How can a small helical protein hold on to a surface where greasy leucines and isoleucines sit among threonines and backbone groups that need hydrogen-bond partners? That is the problem at this site on very short patch repair endonuclease from Gammaproteobacteria. All structures here are computed, and whether a substitution strengthens, weakens or preserves binding is likewise a prediction, never a measurement.

Target sequence: MDKESARSRNMKAIKNRDTKPEMQIRRALHAHGFRYRLSPPTIPGKPDLWLPAYHAAIFINGCFWHAHGCSLFRFPINNSEFWVPKLTGNATRDLQTYRTLYIKKIRTLVIWECALKGKHGISDILITTLIATWLKADQSCGFITCDGLTSGDTPDLKGMIGIIHTENQTNYLKS

Starting minibinder, 76 residues: DDDDDEVSPEIEELLSAFPYVLGGYPSAQSPFRKILRSISVSKLSSEQRHQLRILASAAKVVFGRSFRRLFRRFIE

This is the structural model for those sequences.
Amino acid sequence: MDKESARSRNMKAIKNRDTKPEMQIRRALHAHGFRYRLSPPTIPGKPDLWLPAYHAAIFINGCFWHAHGCSLFRFPINNSEFWVPKLTGNATRDLQTYRTLYIKKIRTLVIWECALKGKHGISDILITTLIATWLKADQSCGFITCDGLTSGDTPDLKGMIGIIHTENQTNYLKS
Amino acid sequence: DDDDDEVSPEIEELLSAFPYVLGGYPSAQSPFRKILRSISVSKLSSEQRHQLRILASAAKVVFGRSFRRLFRRFIE
Repeated sequence: MDKESARSRNMKAIKNRDTKPEMQIRRALHAHGFRYRLSPPTIPGKPDLWLPAYHAAIFINGCFWHAHGCSLFRFPINNSEFWVPKLTGNATRDLQTYRTLYIKKIRTLVIWECALKGKHGISDILITTLIATWLKADQSCGFITCDGLTSGDTPDLKGMIGIIHTENQTNYLKS
Repeated sequence: DDDDDEVSPEIEELLSAFPYVLGGYPSAQSPFRKILRSISVSKLSSEQRHQLRILASAAKVVFGRSFRRLFRRFIE
């Protein structure tokens, strides 16, 4: 076996660096005086941040893992029989979680990874401004992408979740 | 990238005024409106236009019906 290739090692290192968007958001919120916490564990879906003063949960979602329908996401070509059901299943579970939160009167904000990374990532001061705006609004749901904030009254807001339908899954269900 | 914390001077001025807009009174919105009207659209870079569109997404939540009038020059 060849030694682990430099490409493989580099991909692992890059992936590890990309796992810190939560810390970016935490630092921004703390610097601007927002109080958040990780507990209690009774909040459905285990949101990344909980803000008791606003009765609000914040989810920071990876665009790949949650099948975000943005220009940066594509279903893997290799082993698609595994990946397509897994990723669309994750998005379906997300919707169920956000609907559960809505019934419990918990406000939900989704921050997509594309808002924080890449060429069009939003600066810390702008991302904090978007979050603060949503927190102080009276709407139950919202999401942030590289295009900014969208706010709405229910979790059925287009863009709250990733891709949940493929032609193959629909055909399987009918058979 | 790691310099993502920086915004243009025009956007920074708008951001410094935006907390007063979130405070709710129409008179608190006057400084923000004045700064927005002073911006020369023709002098904005592609990045500055992107930042302004991001801020506009927040402003839409706050300004409601007034949003289109305030941001018309930047949307086209």

The binder begins with its first and third helices against the target's I125–K136 helix, and the third also reaches the target's L149 strand. Every substitution is in the binder and is compared with the parent sequence, the best design so far.

## Trial 1

True or false: I11→M/I54→V/L55→Y is predicted to bind less tightly than the parent sequence?

Result: True, predicted binding is weaker. In the third helix, V54 keeps the isoleucine's partners and Y55 presses against target L126, while M11 makes no lasting contact. However, the binder shifts, and first-helix L15 and F18 lose target I125, L126 and T129. The bulky tyrosine may lever that helix away.

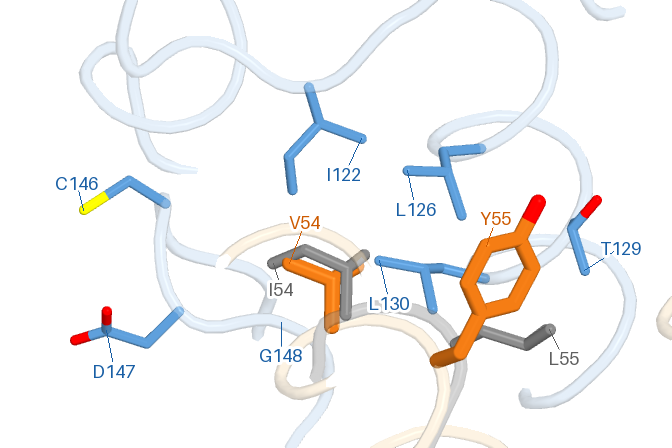
I54→V and L55→Y near target I122, L126 and L130, with old side chains gray, new ones orange and target residues blue. Each close-up shows one of several predicted models, with close polar atoms joined by dashes; the text counts only contacts that most of the models share.

## Trial 2

Would L22→Y/H50→T/I54→N be a predicted step backward?

Result: Yes, a large one in the model, which finds no reliable bound arrangement. In the parent, L22 rests on target A132, T133 and K136, and I54 nestles among target I122, L126 and L130. A polar asparagine plausibly suits that greasy pocket poorly, though the other substitutions may contribute.

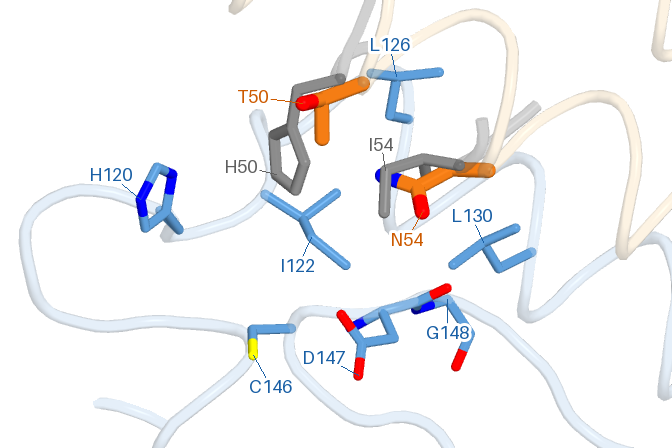
I54→N and H50→T near target H120, I122, L126 and L130, with the variant overlaid on the parent's pose.

## Trial 3

If D5→E/F18→P/A58→Y were made, would the binder be expected to lose grip?

Result: Yes, its predicted grip loosens greatly, leaving no trustworthy placement. F18 normally covers target T129, and the small A58 sits against target T133. Proline could disrupt the first helix, and tyrosine could overfill the space at 58.

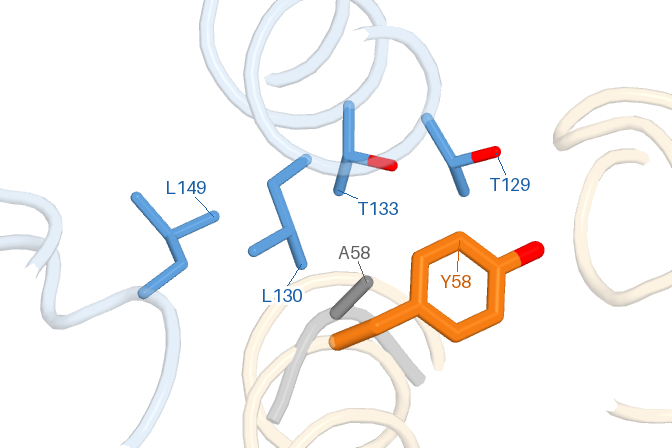
A58→Y beside target T129, L130, T133 and L149.

## Trial 4

Suppose someone swapped in D4→E/L22→F/I54→V. Would that be a predicted upgrade?

Result: No, more of a wash in the model. F22 trades target A132, T133 and K136 for H32 and I125, while the shorter V54 retains only target I122 and L130. Both side chains stay nonpolar, which may explain the tolerance.

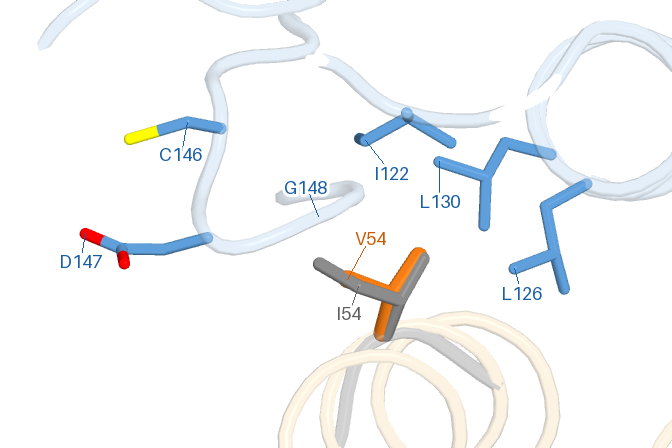
I54→V beside target I122, L126, L130 and G148.

## Trial 5

What is the predicted consequence of L22→Y/L55→Y/S57→L for target engagement?

Result: Probably much weaker engagement, with no dependable bound structure. Leucine lacks the hydroxyl with which S57 can hydrogen-bond to the backbone of target L149. Both tyrosines also appeared in earlier setbacks, so the cause remains ambiguous.

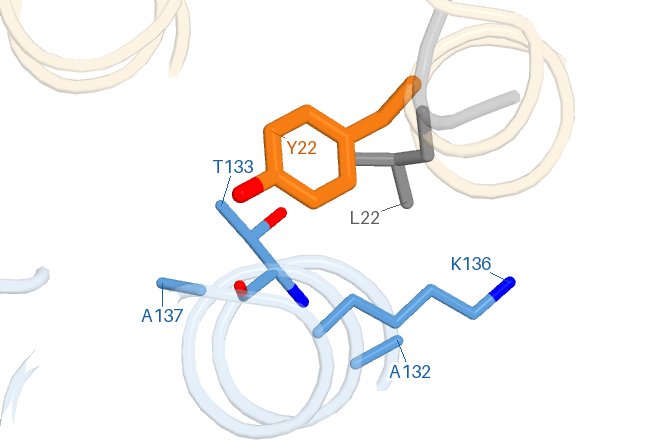
L22→Y near target A132, T133 and K136, with the variant overlaid on the parent's pose.

## Trial 6

Does E10→L/L15→I/S46→A/H50→R weaken or strengthen predicted binding?

Result: Neither; predicted binding is about steady. I15 covers target I125 and L126 as leucine does, and positions 10 and 46 stay off the target. R50 adds hydrogen bonds to the backbone of target H120 and C146, and V61 gains target L149 and S151. These additions bring no clear benefit.

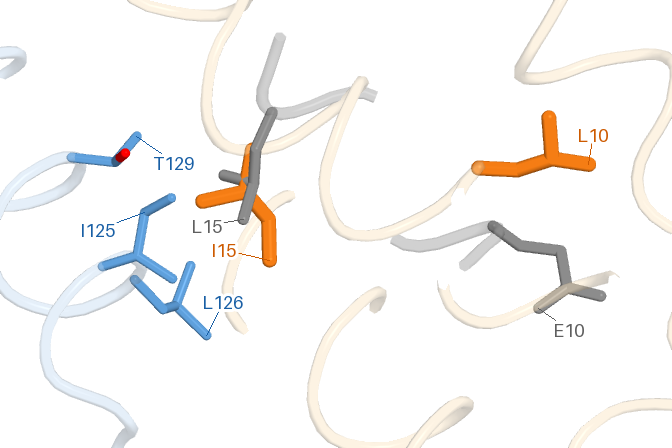
L15→I and E10→L, with target I125, L126 and T129.

## Trial 7

True or false: P19→L/S30→R/S57→T is predicted to bind less tightly than the parent sequence?

Result: False; it is predicted to bind more tightly. T57 preserves serine's contacts with target G148 and L149, including the backbone hydrogen bond. L19 only grazes target T129, and R30 stays clear. The contacts hardly explain the gain, though replacing proline may steady the first helix. This variant becomes the parent sequence.

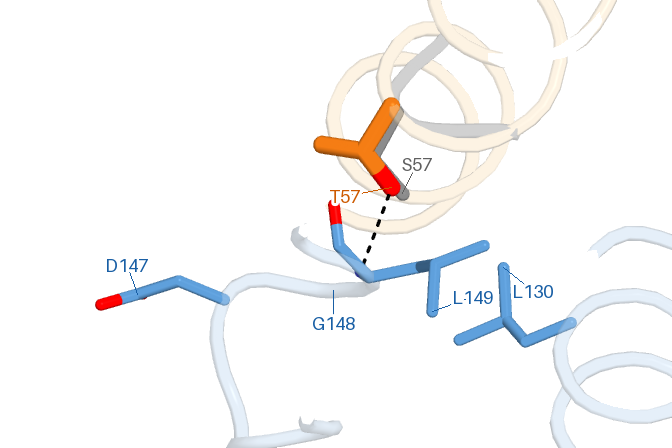
S57→T beside target L130, G148 and L149.

## Trial 8

Would F18→L/L22→V/E47→R/T57→A be a predicted step backward?

Result: Yes, computed binding worsens sharply. Without a hydroxyl, A57 lets go of the target strand. The binder moves, and both V22 and A58 lose target T133. L18 still meets target T129 and R47 bonds to the backbone of target K119 and G121, but these apparently cannot compensate.

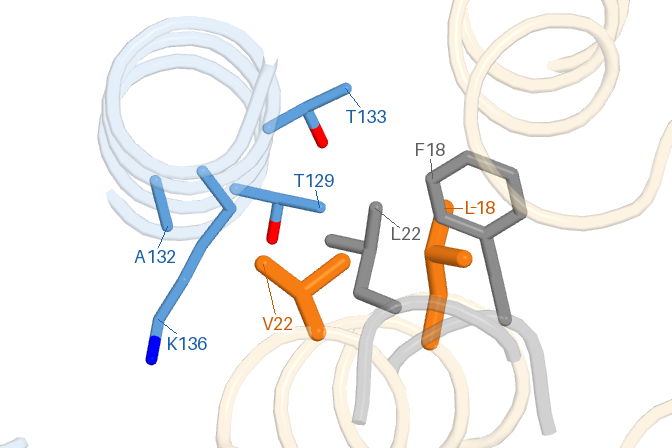
L22→V and F18→L near target T129, A132, T133 and K136.

## Trial 9

If L15→M/Q51→M/T57→H were made, would the binder be expected to lose grip?

Result: Yes, its predicted grip loosens. Both methionines keep their predecessors' partners, but H57 gives up target G148 and L149. The binder slides, gaining first-helix contacts while I54 loses target I122 and V61 loses target T133. Histidine may be too large to take over threonine's backbone bond.

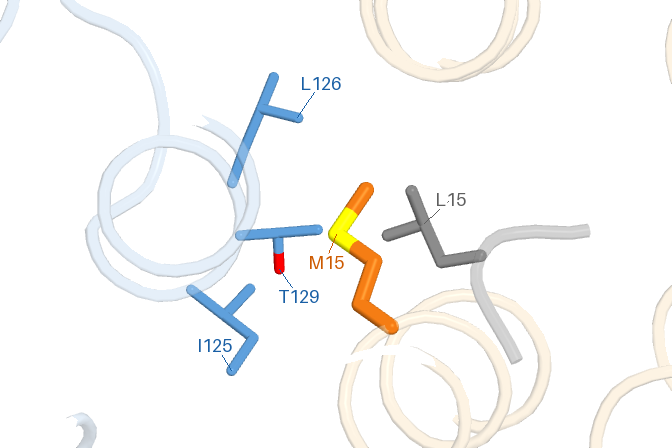
L15→M beside target I125, L126 and T129.

## Trial 10

Suppose someone swapped in D4→K/L15→K/V62→L. Would that be a predicted upgrade?

Result: No, a predicted downgrade. K15 still lies across target I125 and L126 and adds a hydrogen bond to target S123, while positions 4 and 62 remain marginal. The contacts alone suggest no loss, but a charge beside this nonpolar patch may be costly to strip of water.

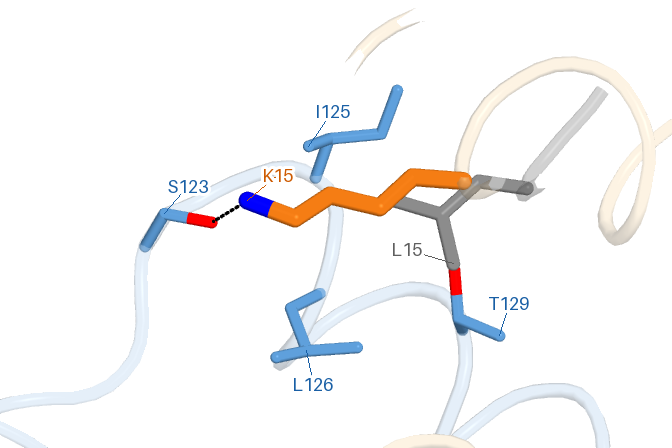
L15→K beside target S123, I125 and L126.

## Trial 11

What is the predicted consequence of D4→E/L15→E/L22→A for target engagement?

Result: Probably weaker engagement. E15 keeps target L126 but loses I125, and the short A22 keeps target T133 but loses A132. Although L19 and L55 pick up contacts, thinner nonpolar cover at 15 and 22 is a likely cost.

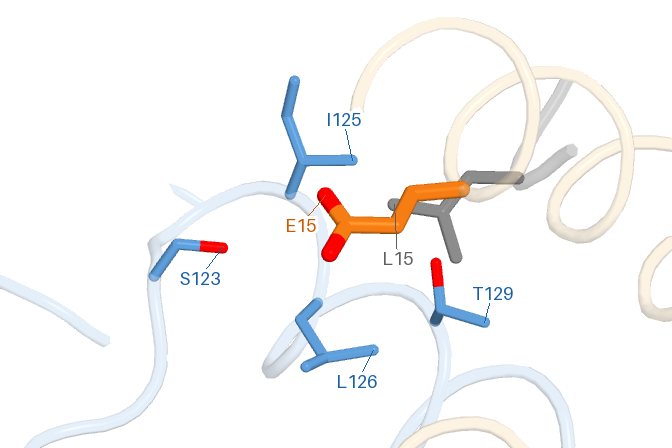
L15→E beside target S123, I125 and L126.

## Trial 12

Does D4→S/F18→E/L19→N/L22→K weaken or strengthen predicted binding?

Result: It weakens predicted binding greatly. Three nonpolar first-helix residues turn polar or charged, and none holds its place on target T129, A132 or T133. The binder repositions, bringing its Y20 onto target T129. This face of the helix probably needs to stay largely hydrophobic.

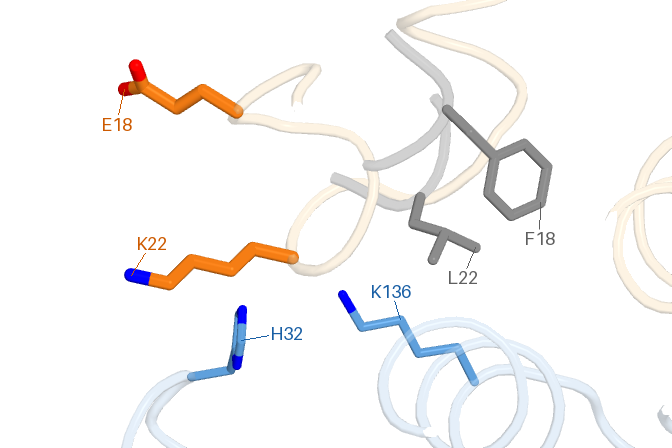
L22→K and F18→E with target H32 and K136, the parent overlaid on the variant's pose.

## Trial 13

True or false: D3→N/A58→N/V61→Q is predicted to bind less tightly than the parent sequence?

Result: True, computed binding is weaker. N58 leaves target T133 for L130 and a backbone hydrogen bond with L149. Q61 merely brushes target S151, whereas valine also covers target T133 and L149. The binder shifts, and L22, I54 and T57 each lose a partner. The longer amides seem to disturb a close fit.

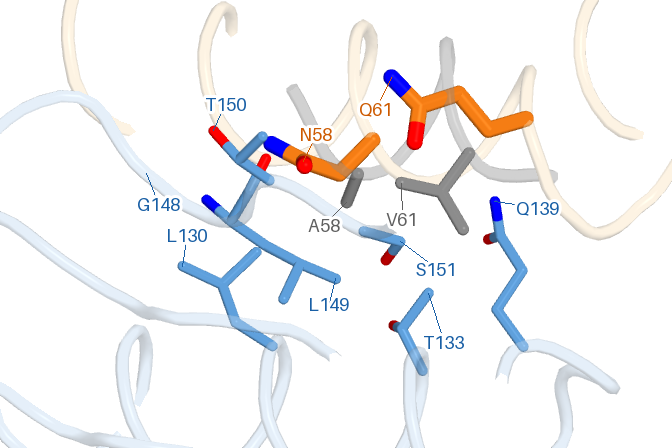
A58→N and V61→Q near target L130, T133, L149 and S151.

## Trial 14

Would L15→I/H50→Q/V62→K be a predicted step backward?

Result: No, a predicted step forward. I15 stays on target I125 and L126, Q50 gives up histidine's hydrogen bond to the target C146 backbone, and K62 just skims target T133. Meanwhile L19 settles onto target T129 and L55 onto target L126. Closer packing may help, but trial 11 gains those contacts too, so the reason is uncertain. These substitutions carry forward.

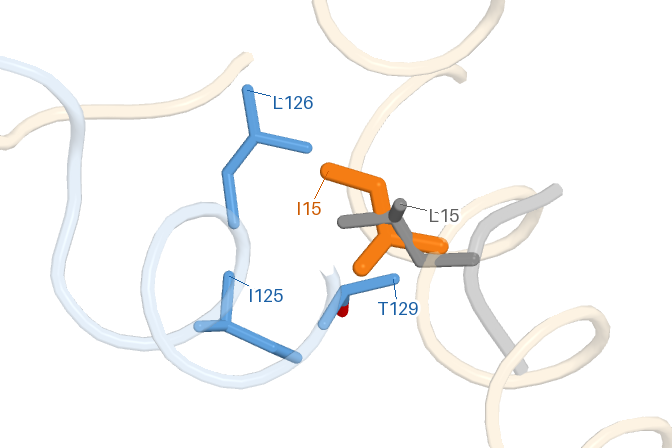
L15→I beside target I125, L126 and T129.

## Trial 15

If F18→Y/S27→G/P31→R/Q51→E were made, would the binder be expected to lose grip?

Result: No, its predicted grip tightens. Y18 keeps a ring on target T129 and adds a hydrogen bond to target T133. E51 stays against target L126, while G27 and R31 are off the interface. L22 and K62 now engage target K136, although T57 loses target G148 and V61 loses target T133. Tyrosine's hydroxyl is a plausible contributor, but is never tested alone. This variant is kept.

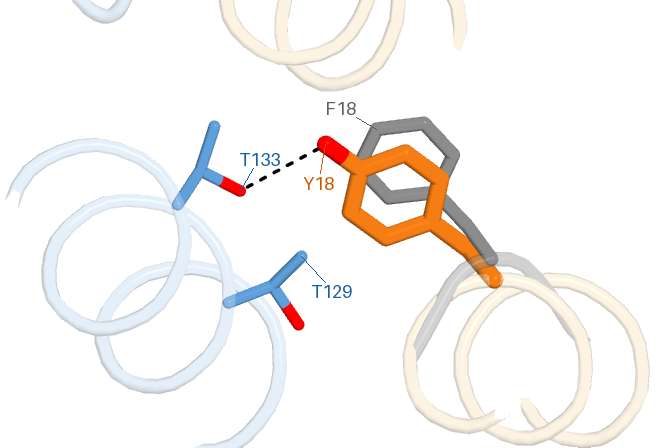
F18→Y beside target T129 and T133.

## What does this target want from a binder?

The trial 15 variant is the best overall, with a confidently modelled interface and predicted binding far stronger than at the start.

Final sequence: DDDDDEVSPEIEELISAYLYVLGGYPGAQRRFRKILRSISVSKLSSEQRQELRILATAAKVKFGRSFRRLFRRFIE

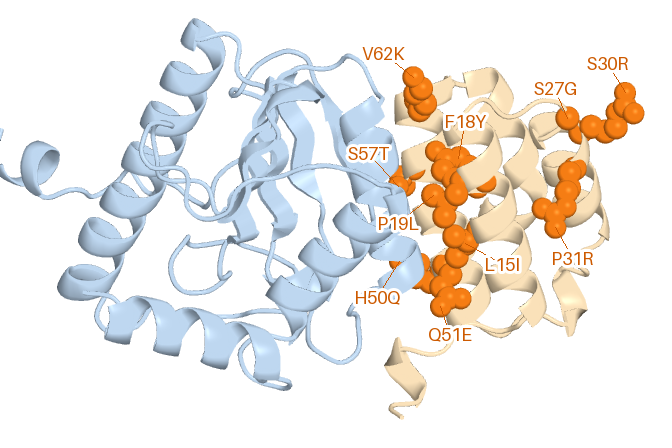
The final complex, with the target pale blue, the binder pale orange and side chains that differ from the start as orange spheres.

Because substitutions come in groups, these preferences are inferences. On the binder's first helix, the predictions favor isoleucine or leucine at 15 over target I125 and L126, with leucines at 19 and 22 along target T129 to K136. Tyrosine at 18 suits the two target threonines, covering one and hydrogen-bonding to the other.

On the third helix, they favor nonpolar I54 among target I122, L126 and L130, with L55 beside it. Position 57 wants a small hydroxyl side chain for the target L149 backbone. Compact A58 fits against target T133, V61 covers the target strand, and K62 reaches the target K136 backbone.

The predictions argue against charges at 15, 18 and 22, shrinking L22 or making it tyrosine, polarity at 54, bulk at 55 or 58, and losing the hydroxyl at 57. They favor keeping the nonpolar contacts of both helices seated, since extra hydrogen bonds do not appear to make up for disturbing them.